Nanobody Variants Against the YjbR Protein

Our target was the YjbR protein from Hyphomicrobiales. The site spanned strands, helices and loops, and offered a binder a cluster of aromatic side chains along with several lysines and arginines.

Here is the target sequence: MATSPDDLRRIFLALPGVAESTHHGTMSFMVAKRFLGRIRDEDTVFALRCELDERDFLIEIEPEAFFTTDHYRGYPYVLIRLAAIDAERMAPLVERAWRMAAPKRLIASYDQARAAEG

And here is the starting nanobody: QVQLVESGGGLVQPGGSLRLSCAASGFNFNAYAMNWVRQPPGKGLEWVSGINPAEDFTTYADSVEGRFTIIRDNDKKMVYLQMTSLKTEDTAVYYCAKDDPGADLDDEEDLEKISEGQGTQVTVSS

Backbone model:
């Protein structure tokens, strides 16, 4: 079960205001002038914006999929082994990252639209 | 208590260069994106540039892209704005701001909330 670069594009670009960018020659995503994440290590790892407490929890419960490095220790990112997580599980992690970075009005509009569907 | 102290402003001619500095204290600097915000004379606040915590992603307003460079030093808790090819429309008070994740960086009221320092004046005139 794995997440591909095409899976990442589909998941990220489905969220309001998300844009793909190339940063240092790698696939990256942003919303409203803020960084969400980027692909690494020959498309095997994804660095995703994540609150430190949530990152530490994910690493504790599933260290085969989630990790960090000395470089990222103090930064709000989790590293994800794309071969160890499928798109269905990746999607809610991406939405949480989006909620960390997106303006409140954009989140409110998204939540209102989803409530009307439901 | 969050403290952000801007410096390095001054009077320069069009086409000139300046480097602004911001010393940060009172918060976990490495956990936050940082921004530069400016207020031109008689106008509202506008966002200029941002940099993520890990230093590997920078963003710029269209009006300054290619001329300004945002830099951070996480060990020294400093943010810089290297400005080149300055124009008269770059005249403003420049503020350093700790990112508020919920803020809309296109909204003047939200920019006021995060522009907490004294600012540093940049004046570009012949």
């Amino acid at each position: 079960m794995a997440t591909s670069p095409d899976d990442l594009r589909r998941i990220f670009l489905a969220l309001p205001g998300v844009a793909e960018s190339t940063h240092h020659g790698t696939m990256s995503f942003m919303v409203a002038k803020r960084f969400l994440g980027r692909i690494r290590d020959e498309d095997t790892v994804f660095a995703l914006r994540c609150e430190l407490d949530e990152r530490d929890f994910l690493i504790e419960i599933e260290p085969e999929a989630f990790f960090t490095t000395d470089h990222y220790r103090g930064y709000p990112y989790v590293l994800i082994r794309l071969a160890a997580i499928d798109a269905e599980r990746m999607a809610p992690l991406v939405e949480r990252a989006w909620r960390m970075a997106a303006p409140k009005r954009l989140i409110a509009s998204y939540d209102q639209a989803r409530a009307a569907e439901g | 208590q969050v403290q952000l102290v801007e410096s390095g402003g001054g009077l320069v001619q069009p086409g000139g260069s300046l480097r602004l500095s911001c010393a940060a204290s009172g918060f976990n600097f490495n956990a936050y994106a940082m921004n530069w915000v400016r207020q031109p004379p008689g106008k509202g606040l506008e966002w200029v540039s941002g940099i993520n915590p890990a230093e590997d992603f920078t963003t710029y307003a269209d009006s300054v892209e290619g001329r300004f460079t945002i830099i951070r030093d996480n060990d020294k808790k400093m943010v810089y704005l290297q400005m080149t090819s300055l124009k008269t429309e770059d005249t403003a008070v420049y503020y350093c701001a700790k990112d508020d994740p919920g803020a809309d960086l296109d909204d003047e009221e939200d920019l006021e909330k995060i522009s907490e320092g004294q600012g540093t004046q940049v004046t570009v005139s012949s």

Residues are numbered sequentially along each chain, without an antibody numbering scheme. However plausible they seem, the structures and binding effects were all computed, and none was measured. Each variant was made from the best design so far, which I'll call the baseline, and compared with it.

Variant 1. We begin with leucine in place of the binder's Ala31, which gave higher predicted affinity. Alanine had only grazed the target's Gly74 and Pro76, whereas leucine reached target Leu52, on a helix. The longer side chain probably helped by bringing two hydrophobic surfaces together. This variant became the baseline.

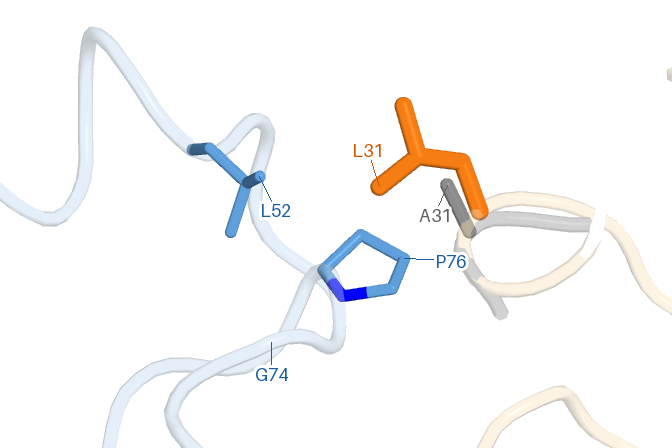
Leucine in place of binder Ala31 is shown with target Leu52, Gly74 and Pro76, the old side chain in gray, the new one in orange and the target's residues in blue. Here and below, any dashes link polar atoms that lie close in one sampled model; only those that persist from model to model count as bonds in the text.

Variant 2. Serine in place of Pro101, with phenylalanine in place of both Leu105 and Asp110, made predicted affinity far lower. In the baseline, the backbone of Pro101 had hydrogen-bonded to target Arg34, Leu105 had rested against target Lys33 and Arg34, and Asp110 had formed a salt bridge with target Arg105. The variant could not be placed reliably on the target, so we cannot say which mutation did the damage. None was kept.

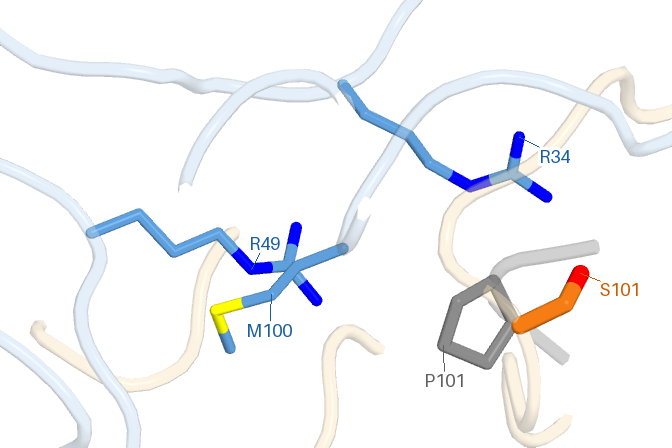
Serine in place of binder Pro101 is overlaid on the baseline's pose, with target Arg34, Arg49 and Met100.

Variant 3. With methionine in place of Ala54, leucine in place of Pro101 and methionine in place of Ala103, predicted affinity was far higher. Met54 kept alanine's contacts with the target's Tyr72, Tyr75 and Tyr77, and exchanged a backbone hydrogen bond to target His71 for packing against it. Flexible, sulfur-containing methionine often suits such aromatic surroundings. Leu101 gave up the backbone bond to target Arg34 and met target Met100, while position 103 retained its own backbone bond to that arginine. Added hydrophobic contact may explain the gain, although this comparison could not divide the credit. All three mutations entered the baseline.

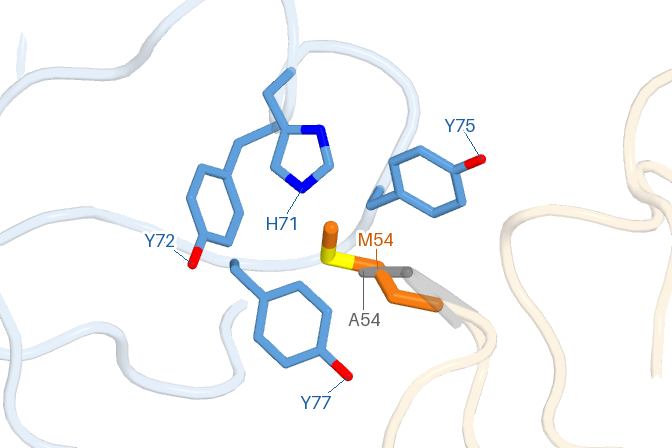
Methionine in place of binder Ala54 appears with target His71, Tyr72, Tyr75 and Tyr77.

Variant 4. Putting alanine back in place of Met103 lowered predicted affinity, so that methionine contributed in its own right, and it stayed. Either residue bonded to target Arg34 through its backbone, leaving no local explanation. Farther away, binder Asp56 lost its backbone bond and packing with target His23, which may reflect a shift in how the nanobody sat.

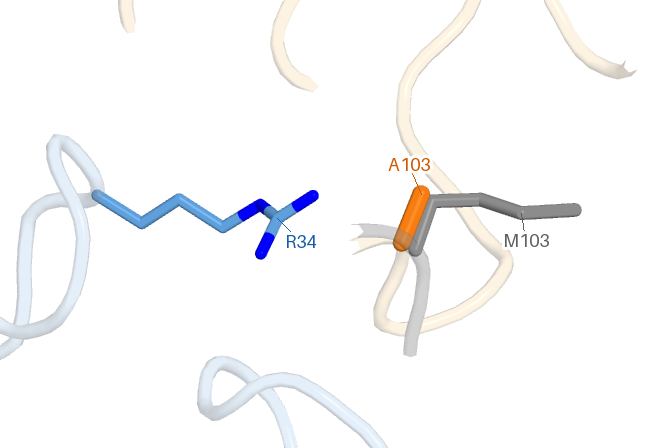
Alanine in place of binder Met103 is drawn beside target Arg34.

Variant 5. Next came asparagine in place of Leu31, methionine in place of Pro53 and leucine in place of Asp104. Predicted affinity was much lower, and the baseline stood. The original residues had lain against the target's Leu52, Pro76 and Pro103, respectively. Disturbing them together may have been too much, but there was no trustworthy model of the new complex to tell us.

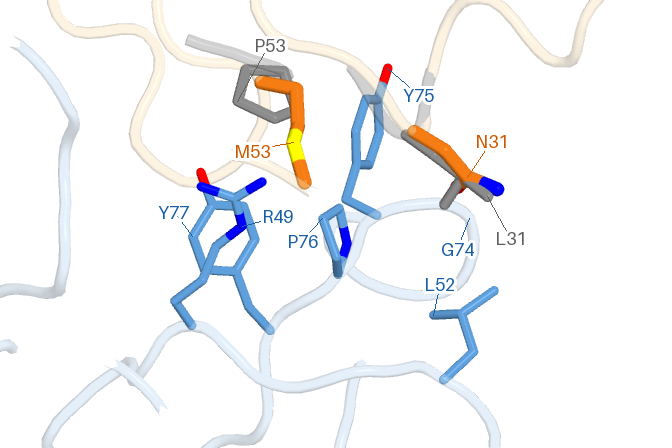
Methionine in place of binder Pro53 and asparagine in place of Leu31 are overlaid on the baseline's pose, near target Leu52, Tyr75, Pro76 and Tyr77.

Variant 6. Lysine in place of Asn30 led to lower predicted affinity. Both side chains touched target Tyr75, but with lysine present, binder Asn74 no longer packed against that ring. A long, positively charged side chain may have unsettled this corner of the interface. Asparagine remained.

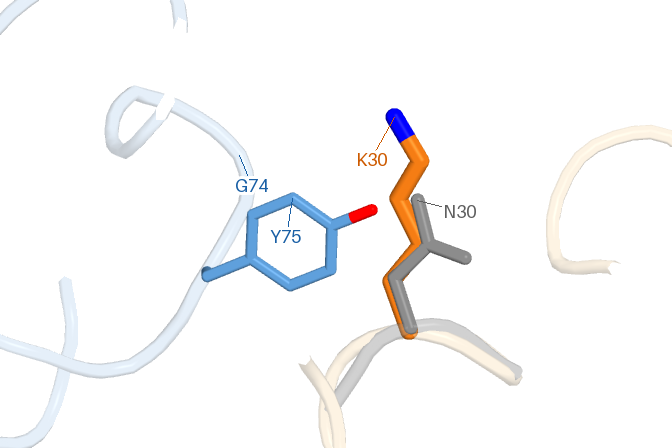
Lysine in place of binder Asn30 is shown with target Gly74 and Tyr75.

Variant 7. For histidine in place of Asp56, predicted affinity was far lower. Aspartate had nestled against target His23, on a strand, hydrogen-bonding to it through both backbone and side chain. Histidine hardly touched it. Elsewhere, packing was gained at the target's Phe35 and Arg38 but lost at its Leu52, Tyr75 and Pro76. The missing hydrogen bonds were a likely cause, and the mutation was dropped.

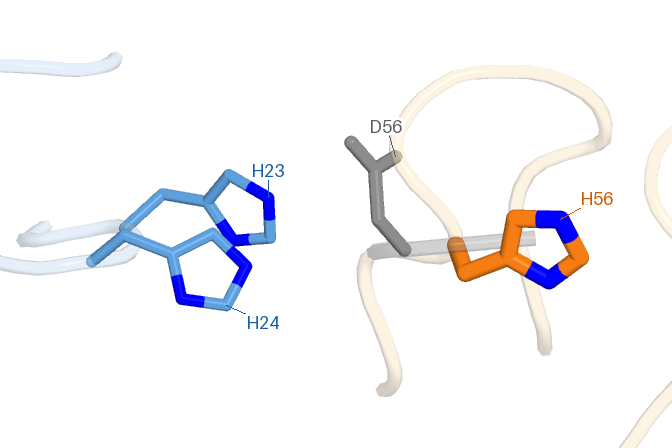
Histidine in place of binder Asp56 appears with target His23 and His24.

Variant 8. What about threonine in place of Asp56? Predicted affinity was again far lower. Threonine merely brushed the target's His23 and His24, and this time no other contacts changed. Since a small polar residue fared poorly just as a bulky one had, aspartate's particular bonding to target His23 seemed to matter more than size. The baseline kept it.

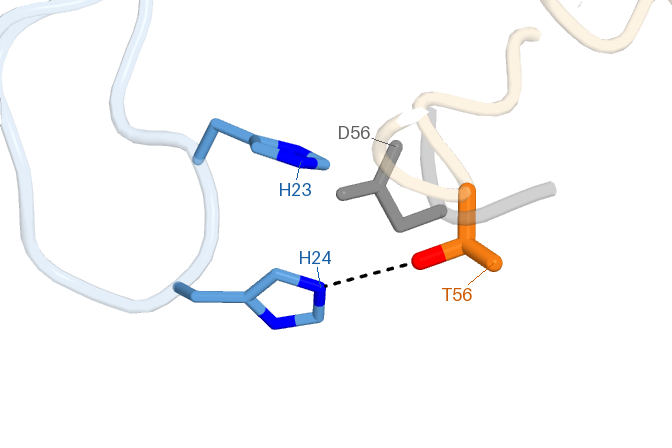
Threonine in place of binder Asp56 is drawn with target His23 and His24.

Variant 9. Isoleucine in place of Met54 came out lower in predicted affinity and was set aside. It met the same target residues, His71, Tyr72, Tyr75 and Tyr77, but the surrounding contacts rearranged. Some formed at target Phe35, while binder Asn30, Leu31 and Pro53 came away from target Tyr75, Leu52 and Pro76, respectively. Isoleucine branches close to the backbone, so perhaps it fitted only by displacing its neighbours.

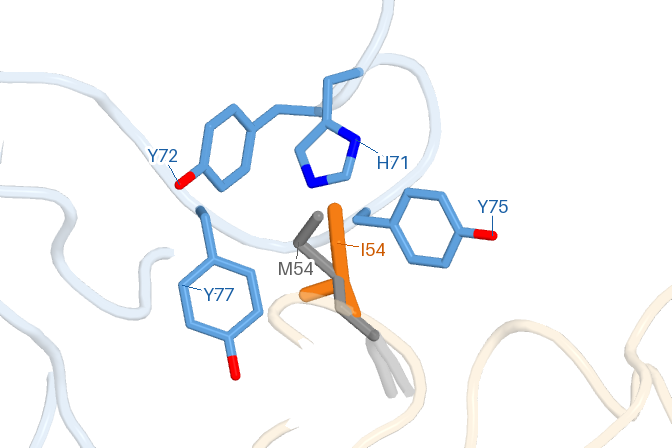
Isoleucine in place of binder Met54 is shown among target His71, Tyr72, Tyr75 and Tyr77.

Variant 10. This one combined valine in place of Met54, tyrosine in place of Leu101 and tryptophan in place of Gly102, and its predicted affinity was far lower. Met54 had sat among the target's aromatic rings, Leu101 had touched target Met100, and Gly102 had made a backbone-to-backbone hydrogen bond with target Lys104. Tryptophan might have obstructed that close approach, but with simultaneous mutations and no dependable binding geometry, that remained a guess. The baseline was unchanged.

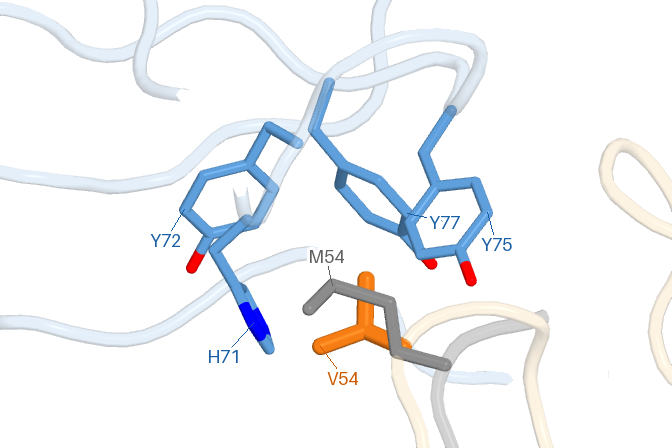
Valine in place of binder Met54 appears with target His71, Tyr72, Tyr75 and Tyr77.

Variant 11. With isoleucine in place of the binder's Asn52, predicted affinity ended up much lower. Asparagine had made only glancing contact with the target's Phe35 and Tyr77. Isoleucine did settle against that phenylalanine, but binder Asp56 and Thr59 lost their packing with target His23 and Lys33, respectively. The new hydrophobic contact apparently did not repay the disturbance, and it was not carried forward.

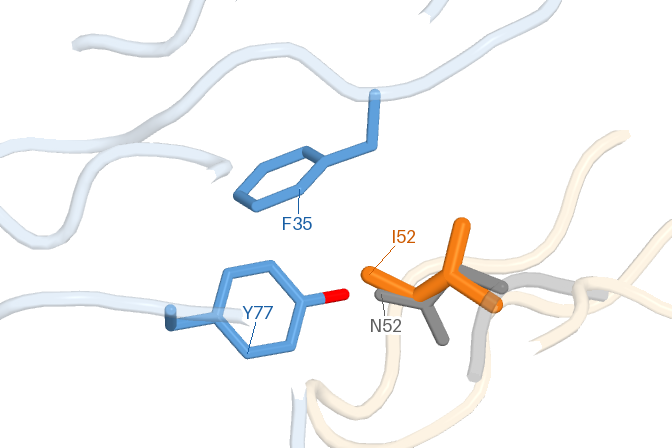
Isoleucine in place of binder Asn52 is drawn with target Phe35 and Tyr77.

Variant 12. Glutamine in place of Phe57 left predicted affinity far lower. The ring had lain against the target's His23, Met30 and Phe35, all on strands. Glutamine still touched the histidine and phenylalanine and added a hydrogen bond to target Tyr77, but lost the methionine. That bond was probably a poor trade for covering a largely nonpolar patch, and Phe57 stayed.

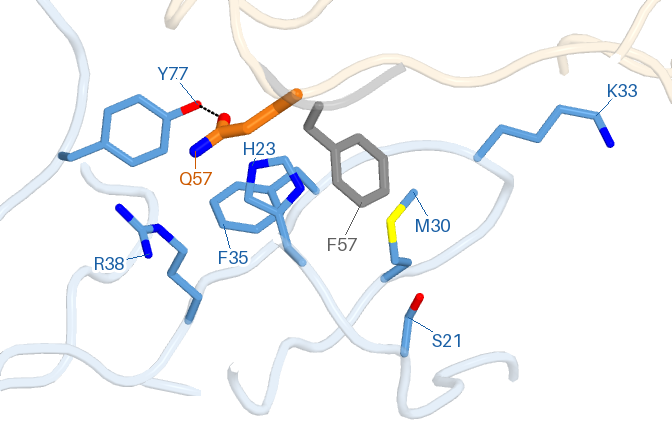
Glutamine in place of binder Phe57 is shown with target residues including His23, Met30, Phe35 and Tyr77.

Variant 13. Glutamate in place of the binder's Asn52 produced higher predicted affinity. It packed against target Phe35, hydrogen-bonded to that residue's backbone and formed a salt bridge with target Arg49. Nearby, binder Glu55 gained a backbone bond to target His23 and a salt bridge with target Arg38, while binder Asp56 lost its packing against the histidine. Recall that isoleucine had also reached target Phe35, so the charged and polar interactions were the likelier source of the benefit. Glu52 joined the baseline.

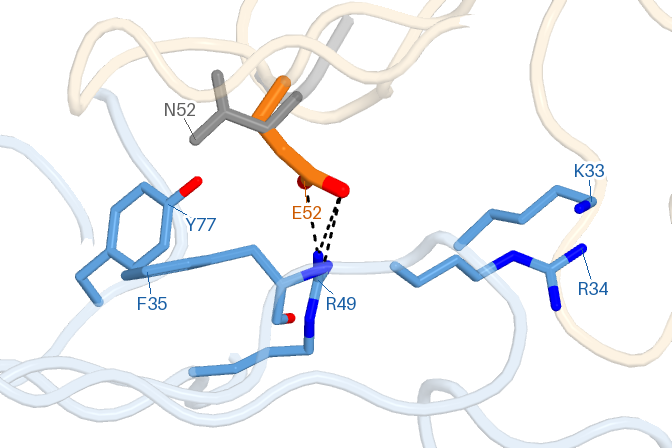
Glutamate in place of binder Asn52 appears with target Lys33, Arg34, Phe35, Arg49 and Tyr77.

Variant 14. With aspartate in place of Glu55, predicted affinity was essentially unchanged. The shorter residue preserved the salt bridge to target Arg38, the backbone bond to target His23, and the hydrogen bond and packing with target Tyr72. It gave up packing against the target's Phe35 and Arg38, which suggested that the acidic group mattered more than the length. The baseline retained glutamate.

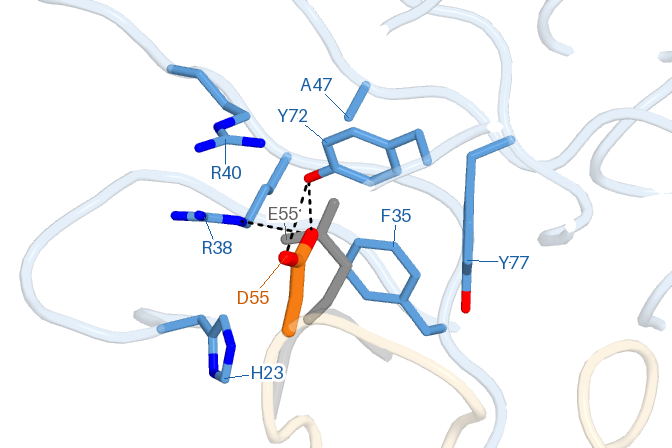
Aspartate in place of binder Glu55 is drawn with target residues including His23, Phe35, Arg38 and Tyr72.

Variant 15. Serine in place of Asn30, alanine in place of Leu31 and methionine in place of Leu105 together gave far lower predicted affinity. Each position was left with only faint contact: Ser30 with target Tyr75, Ala31 with target Gly74 and Pro76, and Met105 with target Lys33 and Arg34. Binder Asp104 also lost its salt bridge to target Arg105. Our first variant suggested that removing Leu31 was part of the cost, but the other mutations were never tested alone. None was adopted.

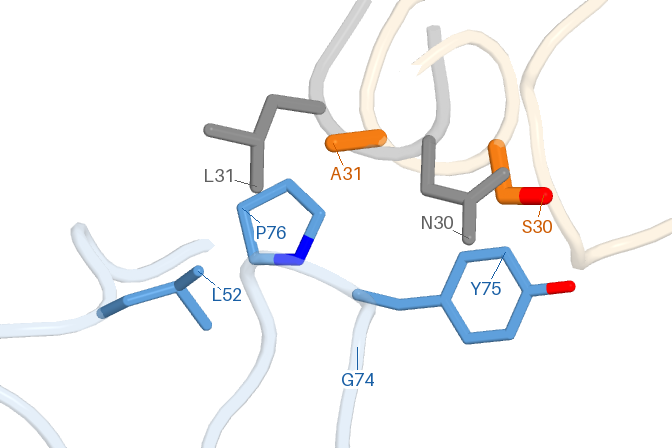
Alanine in place of binder Leu31 and serine in place of Asn30 are shown with target Leu52, Gly74, Tyr75 and Pro76.

The best design overall was therefore variant 13, which differed from the start by Leu31, Glu52, Met54, Leu101 and Met103. Its predicted affinity was far higher than the starting nanobody's, and its interface was modelled with confidence.

Here is its sequence: QVQLVESGGGLVQPGGSLRLSCAASGFNFNLYAMNWVRQPPGKGLEWVSGIEPMEDFTTYADSVEGRFTIIRDNDKKMVYLQMTSLKTEDTAVYYCAKDDLGMDLDDEEDLEKISEGQGTQVTVSS

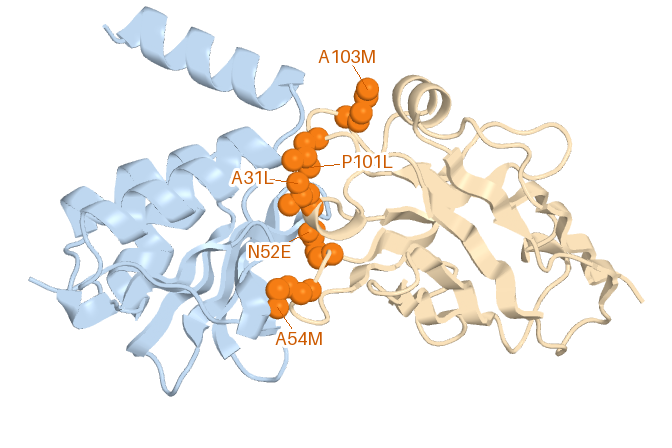
The whole final complex is shown with the target in pale blue, the binder in pale orange and the side chains that differ from the start as orange spheres.

So what did this target want from a binder? The predictions favored hydrophobic side chains with enough reach: leucine at binder position 31 for target Leu52, methionine at 54 for the target's tyrosine cluster, and phenylalanine at 57 for target His23, Met30 and Phe35. They also favored acids: glutamate at 52 facing target Arg49, and either glutamate or aspartate at 55 facing target Arg38. Aspartate at 56 was strongly preferred when tested, although it was no longer a main contact in the final model. Along the nanobody's long third loop, Met103 helped, while Leu101, Gly102, Asp104 and Leu105 all met the target but were only ever changed in groups.

The predictions argued against shrinking binder position 31, putting lysine at 30, using isoleucine at 52 or 54, placing histidine or threonine at 56, or trading the ring at 57 for glutamine. Above all, they favored judging each new contact against whatever was lost to make room for it.